Student: What is the target, and where does the binder sit?

Tutor: It is the large ribosomal subunit protein uL24 from Candidatus Uhrbacteria. The binder, an antibody Fv, sits on a patch of strands and connecting loops toward its C-terminal end. All structures and outcomes here are computed by a prediction model, not measured.

Student: The target sequence is: MTIKTGDNVKILLGKDRGKVGKVVQIFPAYQKVVVEGLNMMKKHLKKRGKQAGKKIEYASPMHISNVALVGKDGKTAGRIGVSTTEKDGKIHKHRVLRHAGAEEVIE

The starting binder is: VH: QVQLVQSGAEVKKPGESLKISCKGSGYTFTNQDIGWVRQKPGKGLEWVGIIDLEDGDTRYSPSFQGLVTFSADKSSSTAYLQWSSLQASDTAIYYCARLIDDLDPDSKEVWGQGTTVTVSS VL: QSVLTQPPSASGTPGQRVTISCSGGSSDIRNYAFNWYQQLPATAPKLLIYNSNERQSGVSDRFSGSKSGTSASLAISGLQSVDEADYFCAAGEIAGFTFLFGGGTKLTVL

Here is the predicted structure of the unmutated complex.
Amino acid sequence: MTIKTGDNVKILLGKDRGKVGKVVQIFPAYQKVVVEGLNMMKKHLKKRGKQAGKKIEYASPMHISNVALVGKDGKTAGRIGVSTTEKDGKIHKHRVLRHAGAEEVIE
Amino acid sequence: QVQLVQSGAEVKKPGESLKISCKGSGYTFTNQDIGWVRQKPGKGLEWVGIIDLEDGDTRYSPSFQGLVTFSADKSSSTAYLQWSSLQASDTAIYYCARLIDDLDPDSKEVWGQGTTVTVSS
Amino acid sequence: QSVLTQPPSASGTPGQRVTISCSGGSSDIRNYAFNWYQQLPATAPKLLIYNSNERQSGVSDRFSGSKSGTSASLAISGLQSVDEADYFCAAGEIAGFTFLFGGGTKLTVL
């Protein structure tokens, strides 16, 4: 899974379409990510003992097909690729962001 | 089918203002970026900059910063390029282009036919 | 100042394979993707190759692109008279969203 915790992503579908947020958790087995403050759901916690019931909000996981990596400008969304460089005879791989024929190394 | 139709040729004198247009037609889904490219007579291509038609955000090539202004009218799918004071060195063909969308495998980059701007005293 | 250098001209005969080079002078160019454009006489440029080696939908598979370090190459196989045009490389950077164009190569089909 090429999306990592700490990446900025743009939401492609649903109620938060077009918003950008930071990935705070990944679930590789389900191909899902949690984006801070986005895909917020409400859940009512039942009363337990003398603690009153309450509403909570949480960021629900989203499938990676519904997000796109965003560049360092915090705006440009694009497709993730891999680029390689050679230094001192060693090959180093980097994630890259590609958009409209332009590229940016993301690491 | 997506098309970009640019306004007609312009003949101007130094110091005059000018606003040229690039109108999109056909249906476009996600990429709202319109790029501007200059080609001086007998010369190669130069990147002028880009405007996002959705939110009006602009990014200019350093060579053109402060020399031109982009604007957009989202309701008419029209991008504009304008000068407050033309110079003879602005004589060129100006192209607009809707850039390719890497998130759409069927996306194609579309160019307008160009607007010839002639600035002479 | 970064410059993309192309040979000013290239030539070939029908059926041959020709290549057009595009050389950057700065190590910073290694972080760029390369595009290739065809410009027929008195027409707007047409994107052929983007992201260094991806053909735009509808572009003939006779056109291919490659990148090595700070240099890019456009190859045209099975050369045809309709391929006679100017060809421009460009290097695109997402930071600031800019493109730097090469000076162009005039391809003549003999």
């Amino acid at each position: 899974m090429t999306i990592k915790t700490g990446d900025n992503v743009k939401i492609l579908l649903g109620k938060d379409r077009g918003k950008v947020g930071k990935v705070v958790q990944i679930f590789p087995a389900y191909q899902k990510v949690v984006v801070e403050g986005l895909n917020m759901m409400k859940k009512h916690l039942k009363k337990r003992g003398k603690q009153a019931g309450k509403k909570i909000e949480y960021a629900s996981p989203m499938h990676i097909s519904n997000v796109a990596l965003v560049g360092k400008d915090g705006k440009t969304a694009g497709r993730i690729g891999v680029s390689t460089t050679e230094k001192d005879g060693k090959i180093h791989k980097h994630r890259v962001l590609r958009h409209a024929g332009a590229e940016e190394v993301i690491e | 089918q997506v098309q970009l139709v640019q306004s007609g040729a312009e003949v101007k004198k130094p110091g005059e203002s000018l606003k040229i247009s690039c109108k999109g037609s056909g249906y476009t889904f996600t990429n709202q970026d319109i790029g501007w490219v200059r080609q001086k007579p007998g010369k190669g291509l130069e990147w002028v900059g880009i405007i996002d038609l959705e939110d009006g955000d602009t990014r200019y090539s350093p060579s053109f910063q402060g020399l031109v202004t982009f604007s957009a009218d989202k309701s008419s799918s029209t991008a504009y390029l304008q000068w407050s004071s033309l110079q003879a060195s602005d004589t060129a063909i100006y192209y607009c282009a809707r850039l390719i969308d890497d998130l759409d495998p069927d996306s194609k980059e579309v160019w307008g036919q160009g607007t010839t701007v002639t600035v002479s005293s | 100042q970064s410059v993309l250098t192309q040979p000013p001209s290239a030539s070939g005969t029908p059926g041959q394979r020709v290549t057009i080079s595009c050389s950057g002078g700065s190590s910073d160019i290694r972080n760029y993707a390369f595009n290739w454009y065809q410009q027929l006489p008195a027409t707007a440029p047409k994107l052929l190759i983007y992201n260094s080696n991806e053909r735009q939908s509808g572009v003939s598979d006779r056109f291919s692109g490659s990148k090595s370090g700070t240099s890019a190459s456009l190859a045209i196989s099975g050369l045809q008279s309709v391929d006679e045009a100017d060809y421009f490389c460009a290097a695109g950077e997402i930071a600031g969203f800019t493109f730097l164009f090469g000076g162009g190569t005039k391809l003549t089909v003999l």

How do we name residues?

Tutor: HC and LC mark the binder's heavy and light chains, each numbered sequentially. The site includes target A68, K75, T76, G78, R79 and the stretch from L97 to V105. Each variant is compared with the running best, initially the starting design.

Student: Is the HC L103G variant a stronger or weaker binder than the running best?

Tutor: Much weaker, by prediction. This CDR-H3 leucine rests against target A68, G78 and R79. With glycine, the binder cannot be placed reliably. Removing the side chain probably empties a hydrophobic contact and loosens the loop.

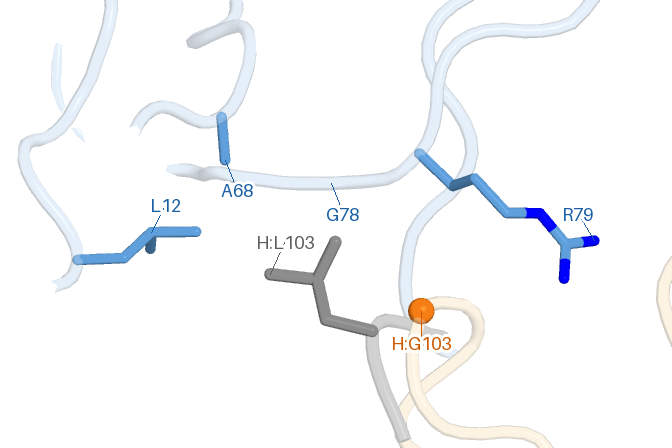
HC L103G, overlaid on the earlier pose near target A68, G78 and R79, with the old side chain gray, the new residue orange and target residues blue. Throughout, dashed lines are the polar contacts of just the one model drawn; only those that persist from model to model count as bonds in the text.

Student: Imagine changing only LC F97L. How would affinity compare?

Tutor: Predicted affinity is roughly unchanged. The CDR-L3 phenylalanine touches target H99 and A102, while leucine keeps only H99. LC I94 also loses its backbone hydrogen bond to target E103. A smaller hydrophobe seems tolerable, but phenylalanine stays.

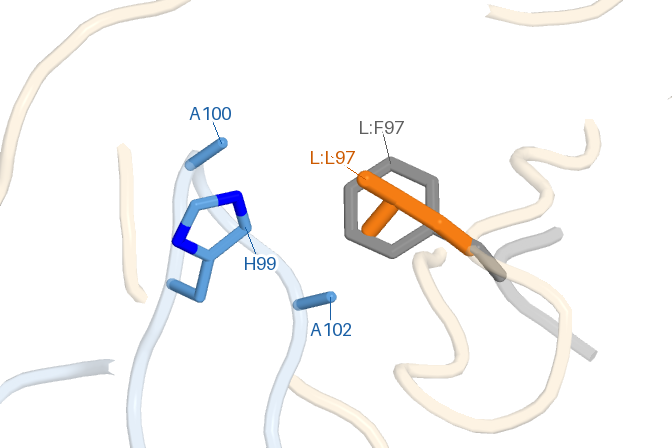
LC F97L beside target H99, A100 and A102.

Student: Would HC L103I bind less well than the running best?

Tutor: Yes, less well in the prediction. Leucine's contacts with target A68, G78 and R79 give way to an uncertain binding position. Isoleucine is equally large but branches nearer the backbone, so shape seems to matter as well as hydrophobicity.

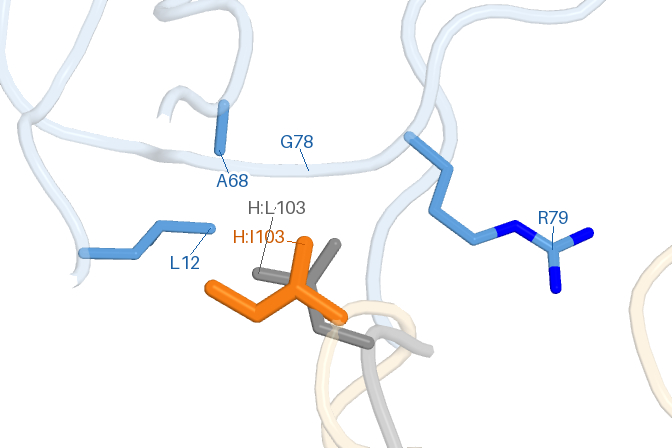
HC L103I near target L12, A68, G78 and R79.

Student: True or false: LC I94L with LC A95P would favor binding.

Tutor: True, as modelled, and both are carried forward. In CDR-L3, leucine gives up isoleucine's contacts with target T76, L97 and R98, but keeps A102 through E104 and the backbone bond to E103. Proline lies against target E104, which alanine only grazes. HC D102 gains a backbone hydrogen bond to target R79, and LC F97 reaches target A100. Proline may steady the loop, though this variant cannot separate the swaps.

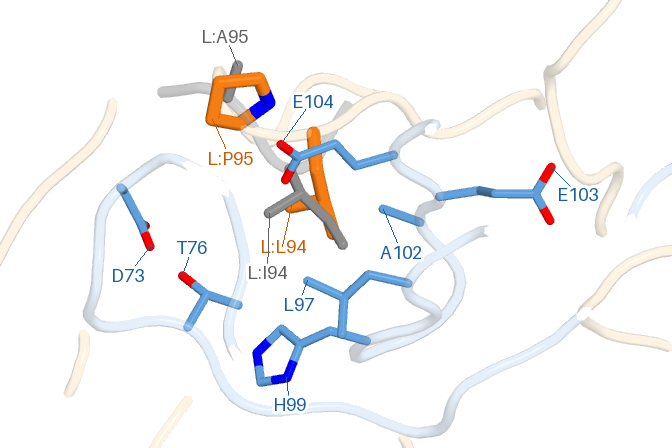
LC I94L and A95P with target T76, L97 and A102 through E104.

Student: I'm thinking about LC N51Q with LC G92Q. Worth it?

Tutor: Probably not; binding is predicted to fall sharply. LC N51, in CDR-L2, touches target R98, and LC G92, in CDR-L3, hydrogen-bonds backbone to backbone with target E103. The variant has no dependable docking position. Glutamine may crowd that close backbone approach, but either swap could be responsible.

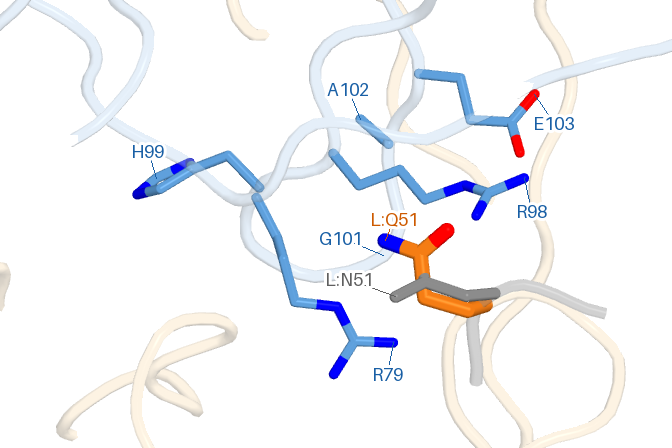
LC N51Q near target R79, R98, H99 and G101.

Student: Classify HC R59Y with HC D102K: affinity-enhancing, affinity-reducing or neutral?

Tutor: Strongly affinity-reducing, by prediction. HC R59, in CDR-H2, forms a salt bridge with target D73. HC D102, in CDR-H3, forms one with target R79 and hydrogen-bonds to the target backbone from H99 to G101. The variant's placement is uncertain. Tyrosine removes a charge, and lysine puts a positive one near arginine, so both are plausible causes.

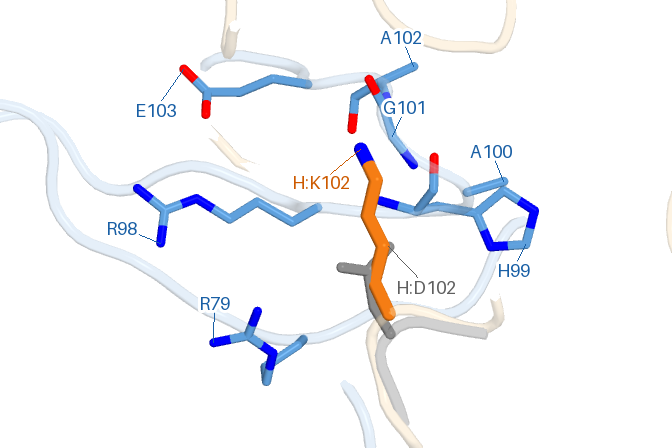
HC D102K, overlaid on the earlier pose near target R79 and R98 through G101.

Student: Is HC D102L with LC L94T stronger or weaker than the running best?

Tutor: It is predicted to be far weaker, with no trustworthy arrangement to inspect. Leucine cannot reproduce aspartate's salt bridge to target R79 or its side-chain hydrogen bonds. Threonine offers less hydrophobic surface than LC L94 presents to target A102 through E104. Either loss could matter.

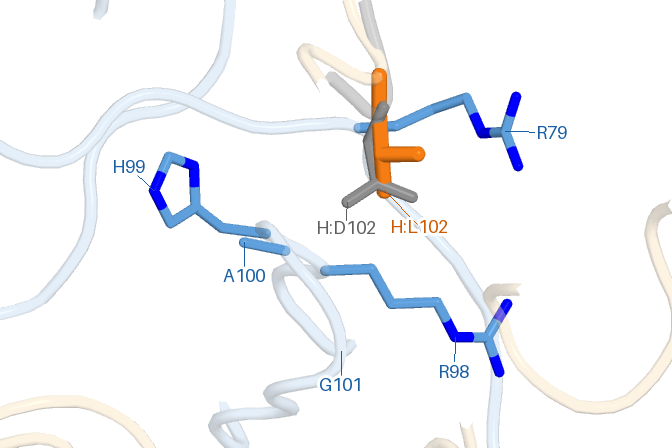
HC D102L near target R79 and R98 through G101.

Student: Suppose the only difference is LC Y32R. What happens to affinity?

Tutor: Computed affinity is lower. In CDR-L1, tyrosine and arginine alike just brush target E103, so the opposite charges produce no salt bridge. LC L94 gains contact with target T76, while LC N35 loses its hydrogen bond to the target G101 backbone. That loss may contribute.

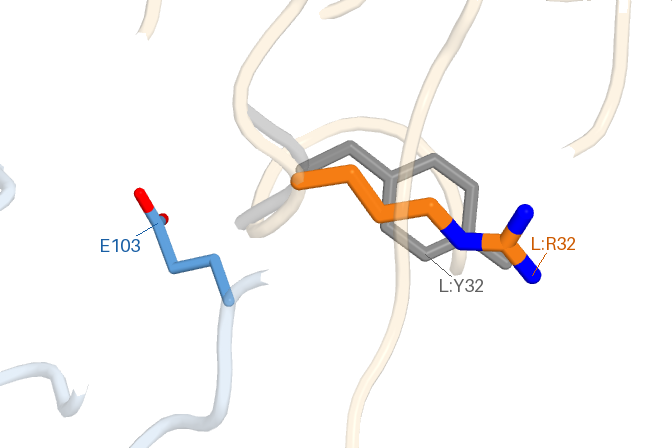
LC Y32R near target E103.

Student: Would HC D33E bind less well?

Tutor: No, it is predicted to bind better, and it joins the running best. The CDR-H1 aspartate hydrogen-bonds to target H99. Glutamate keeps that bond and also nestles against the histidine. Its extra methylene probably improves the fit while preserving the charge.

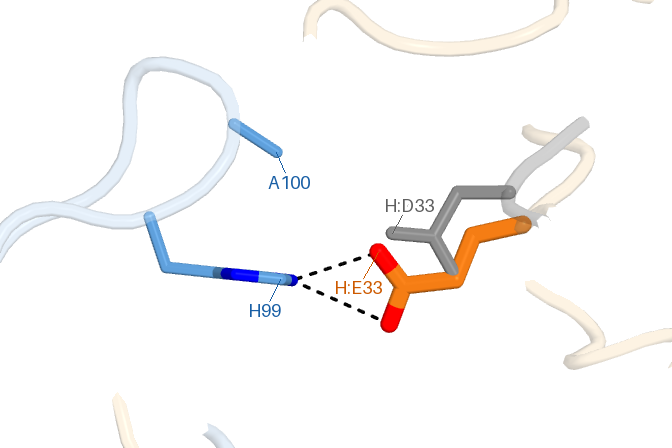
HC D33E beside target H99 and A100.

Student: True or false: HC L99I would favor binding.

Tutor: False; the model strongly disfavors it. Both residues touch target A100 from CDR-H3, so the direct contact explains little. Elsewhere, HC L103 leaves target R79, and LC N35 loses its bond to the target G101 backbone. LC N51 picks up such a bond, and LC L94 reaches target T76 and L97. The altered branching may shift how the loops sit.

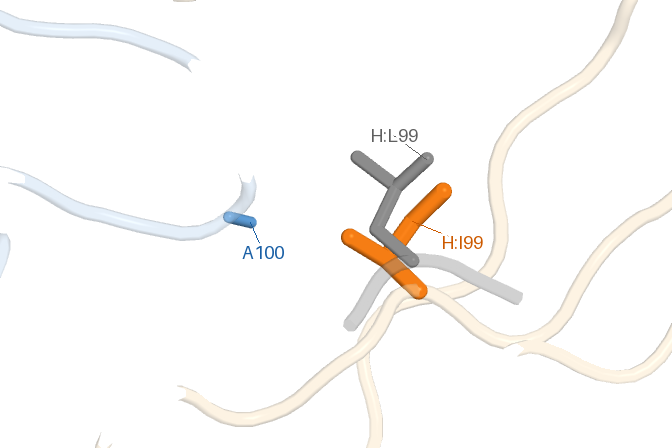
HC L99I beside target A100.

Student: Is LC E93S worth making?

Tutor: Probably, yes. A gain in binding is predicted, and the swap is kept. Both side chains in this CDR-L3 position only skim target A102 and E103. LC N31 trades a hydrogen bond to target S83 for contact with V105, and LC A33 reaches target A102. HC R59 loses its salt bridge to target D73, and LC F97 leaves target H99. Removing a negative charge near target E103 may help, though these mixed changes don't settle the cause.

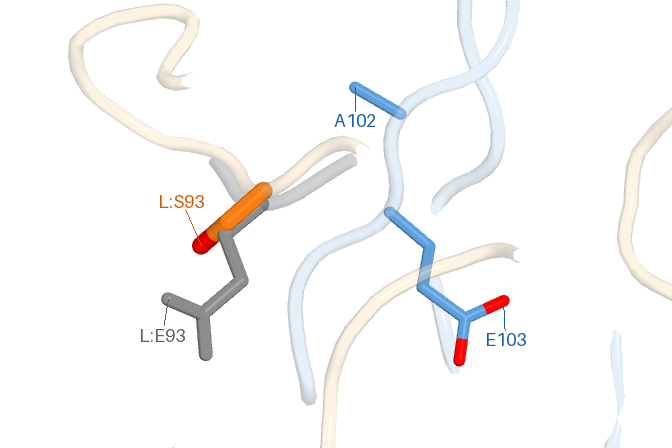
LC E93S near target A102 and E103.

Student: How would you classify HC D102E with LC G92S?

Tutor: Affinity-reducing, in the model. Glutamate keeps the salt bridge to target R79 but loses the backbone bond there, and bonds to the backbone of target G101 instead of A100. Serine trades glycine's backbone bond with target E103 for a bond to G101 and contact with A102. LC N35 and LC F99 both lose hold of target G101. Either enlarged residue might be displacing them.

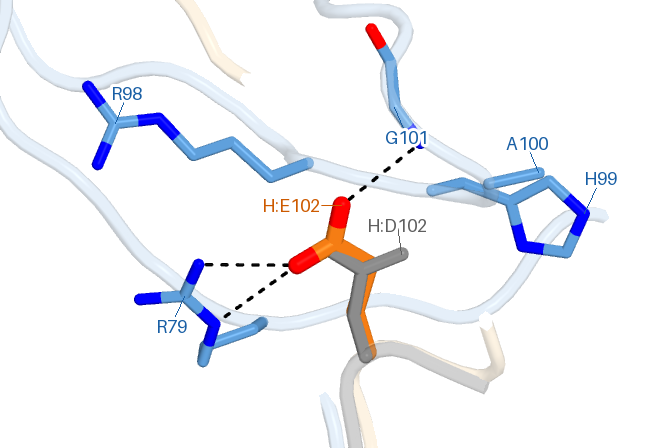
HC D102E near target R79 and R98 through G101.

Student: Is LC P95A a stronger or weaker binder?

Tutor: Much weaker, the prediction says. Restoring alanine reduces proline's contact with target E104 to a graze. LC F97 loses target A100 and A102, and LC F99 loses target G101, although LC L94 gains target H99. This isolates the proline and suggests that its rigid ring holds CDR-L3 in a useful shape.

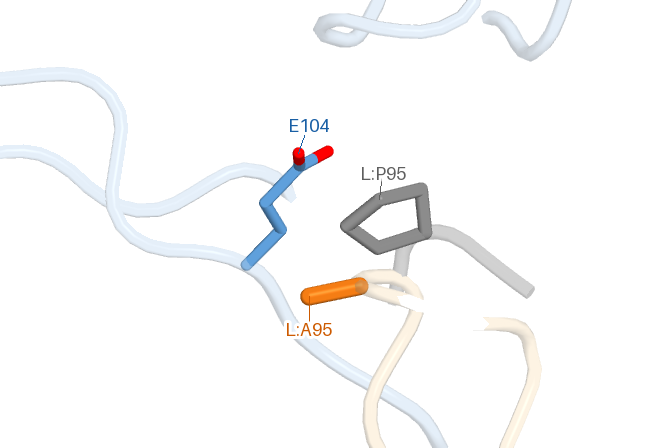
LC P95A beside target E104.

Student: Imagine LC S52N together with LC G92S. How would affinity compare?

Tutor: Lower affinity is expected. LC S52, in CDR-L2, has no lasting target contact, and asparagine hardly reaches target E103. The new serine again exchanges the E103 backbone bond for target G101 and A102. LC N35 and LC F99 again stop pressing on target G101, though HC D102 gains bonds to the target backbone. The repeated pattern points toward G92S without isolating it.

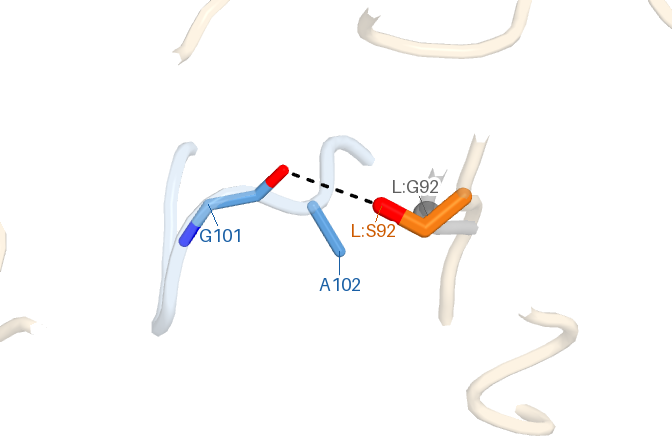
LC G92S beside target G101 and A102.

Student: Would LC A33Q with LC P95N bind less well?

Tutor: Yes, far less well by prediction. LC A33, in CDR-L1, fits against target A102 and E103, and LC P95 against target E104. With both replaced, the binding position is unresolved. Losing proline could suffice, given the alanine variant, so whether glutamine also crowds the interface is unknown.

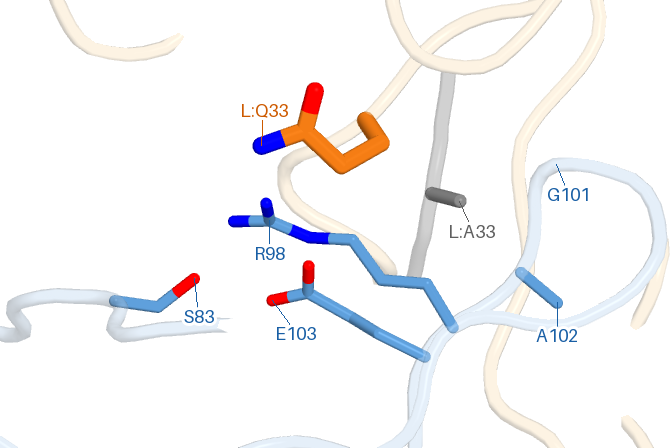
LC A33Q near target R98 and G101 through E103.

Student: True or false: LC N51Y would favor binding.

Tutor: False; predicted binding is about the same, so asparagine stays. It touches target R98, while tyrosine also reaches R79 and G101 and hydrogen-bonds to the target backbone from H99 to G101. However, HC D102 loses its backbone bond to target R79 and its contact with R98, and HC L103 leaves target R79. The ring seems to gain contacts at its neighbors' expense.

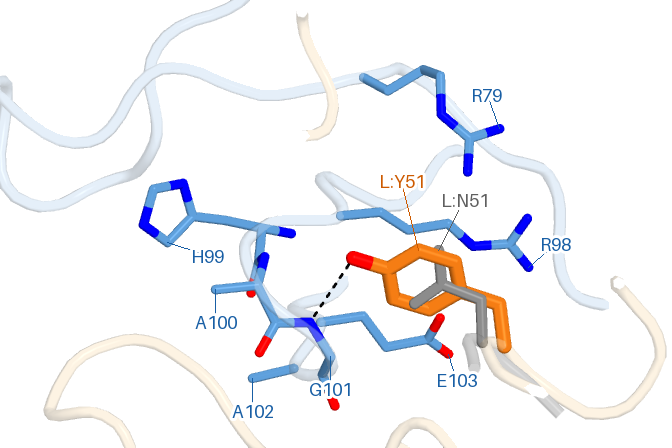
LC N51Y near target R79 and R98 through G101.

Student: What about LC S52N alone? Worth it?

Tutor: Not for binding; no real change is expected, and it is not kept. Serine makes no consistent contact, and asparagine only brushes target R98 and E103. This strengthens the inference that G92S causes the drop when the two are paired.

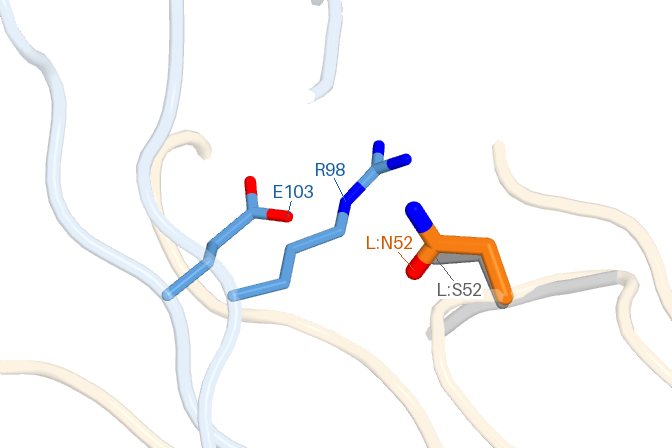
LC S52N near target R98 and E103.

Student: Which design is best overall?

Tutor: The one carrying HC D33E with LC E93S, I94L and A95P. It is predicted to bind far better than the start, with moderate confidence in its interface.

Its sequence is: VH: QVQLVQSGAEVKKPGESLKISCKGSGYTFTNQEIGWVRQKPGKGLEWVGIIDLEDGDTRYSPSFQGLVTFSADKSSSTAYLQWSSLQASDTAIYYCARLIDDLDPDSKEVWGQGTTVTVSS VL: QSVLTQPPSASGTPGQRVTISCSGGSSDIRNYAFNWYQQLPATAPKLLIYNSNERQSGVSDRFSGSKSGTSASLAISGLQSVDEADYFCAAGSLPGFTFLFGGGTKLTVL

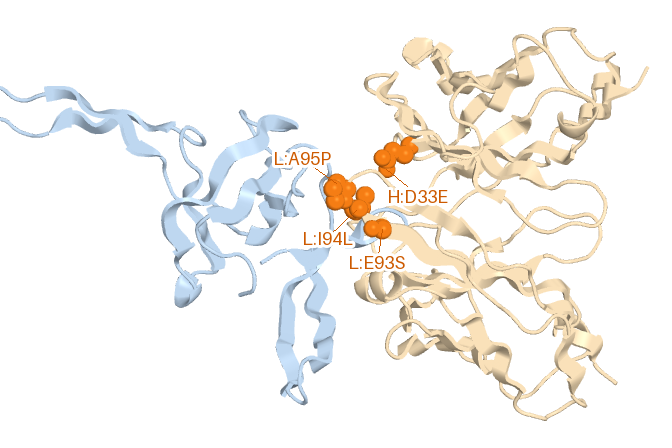
The final complex, with the target pale blue, the binder pale orange and side chains that differ from the start as orange spheres.

Student: So what does this target want from a binder?

Tutor: The predictions favor a close fit around target H99 through E104, with acidic residues facing the basic ones nearby. HC E33 meets target H99, and HC D102 pairs with target R79. HC D55 and D57 pair with target K75, though neither is varied here.

They favor leucine at HC 99, against target A100, and at HC 103, against target A68, G78 and R79. In CDR-L3, they favor glycine at LC 92 for the backbone bond to target E103, serine over glutamate at 93, and proline at 95. Leucine at LC 94 works alongside that proline, and LC 97 accepts phenylalanine or leucine.

Avoid isoleucine at either heavy-chain leucine, glycine at HC 103, arginine at LC 32 and loss of the proline. Be wary of replacing HC D102 or LC G92, although that evidence comes from paired swaps. Added contacts bring no predicted gain when they cost the neighbors theirs.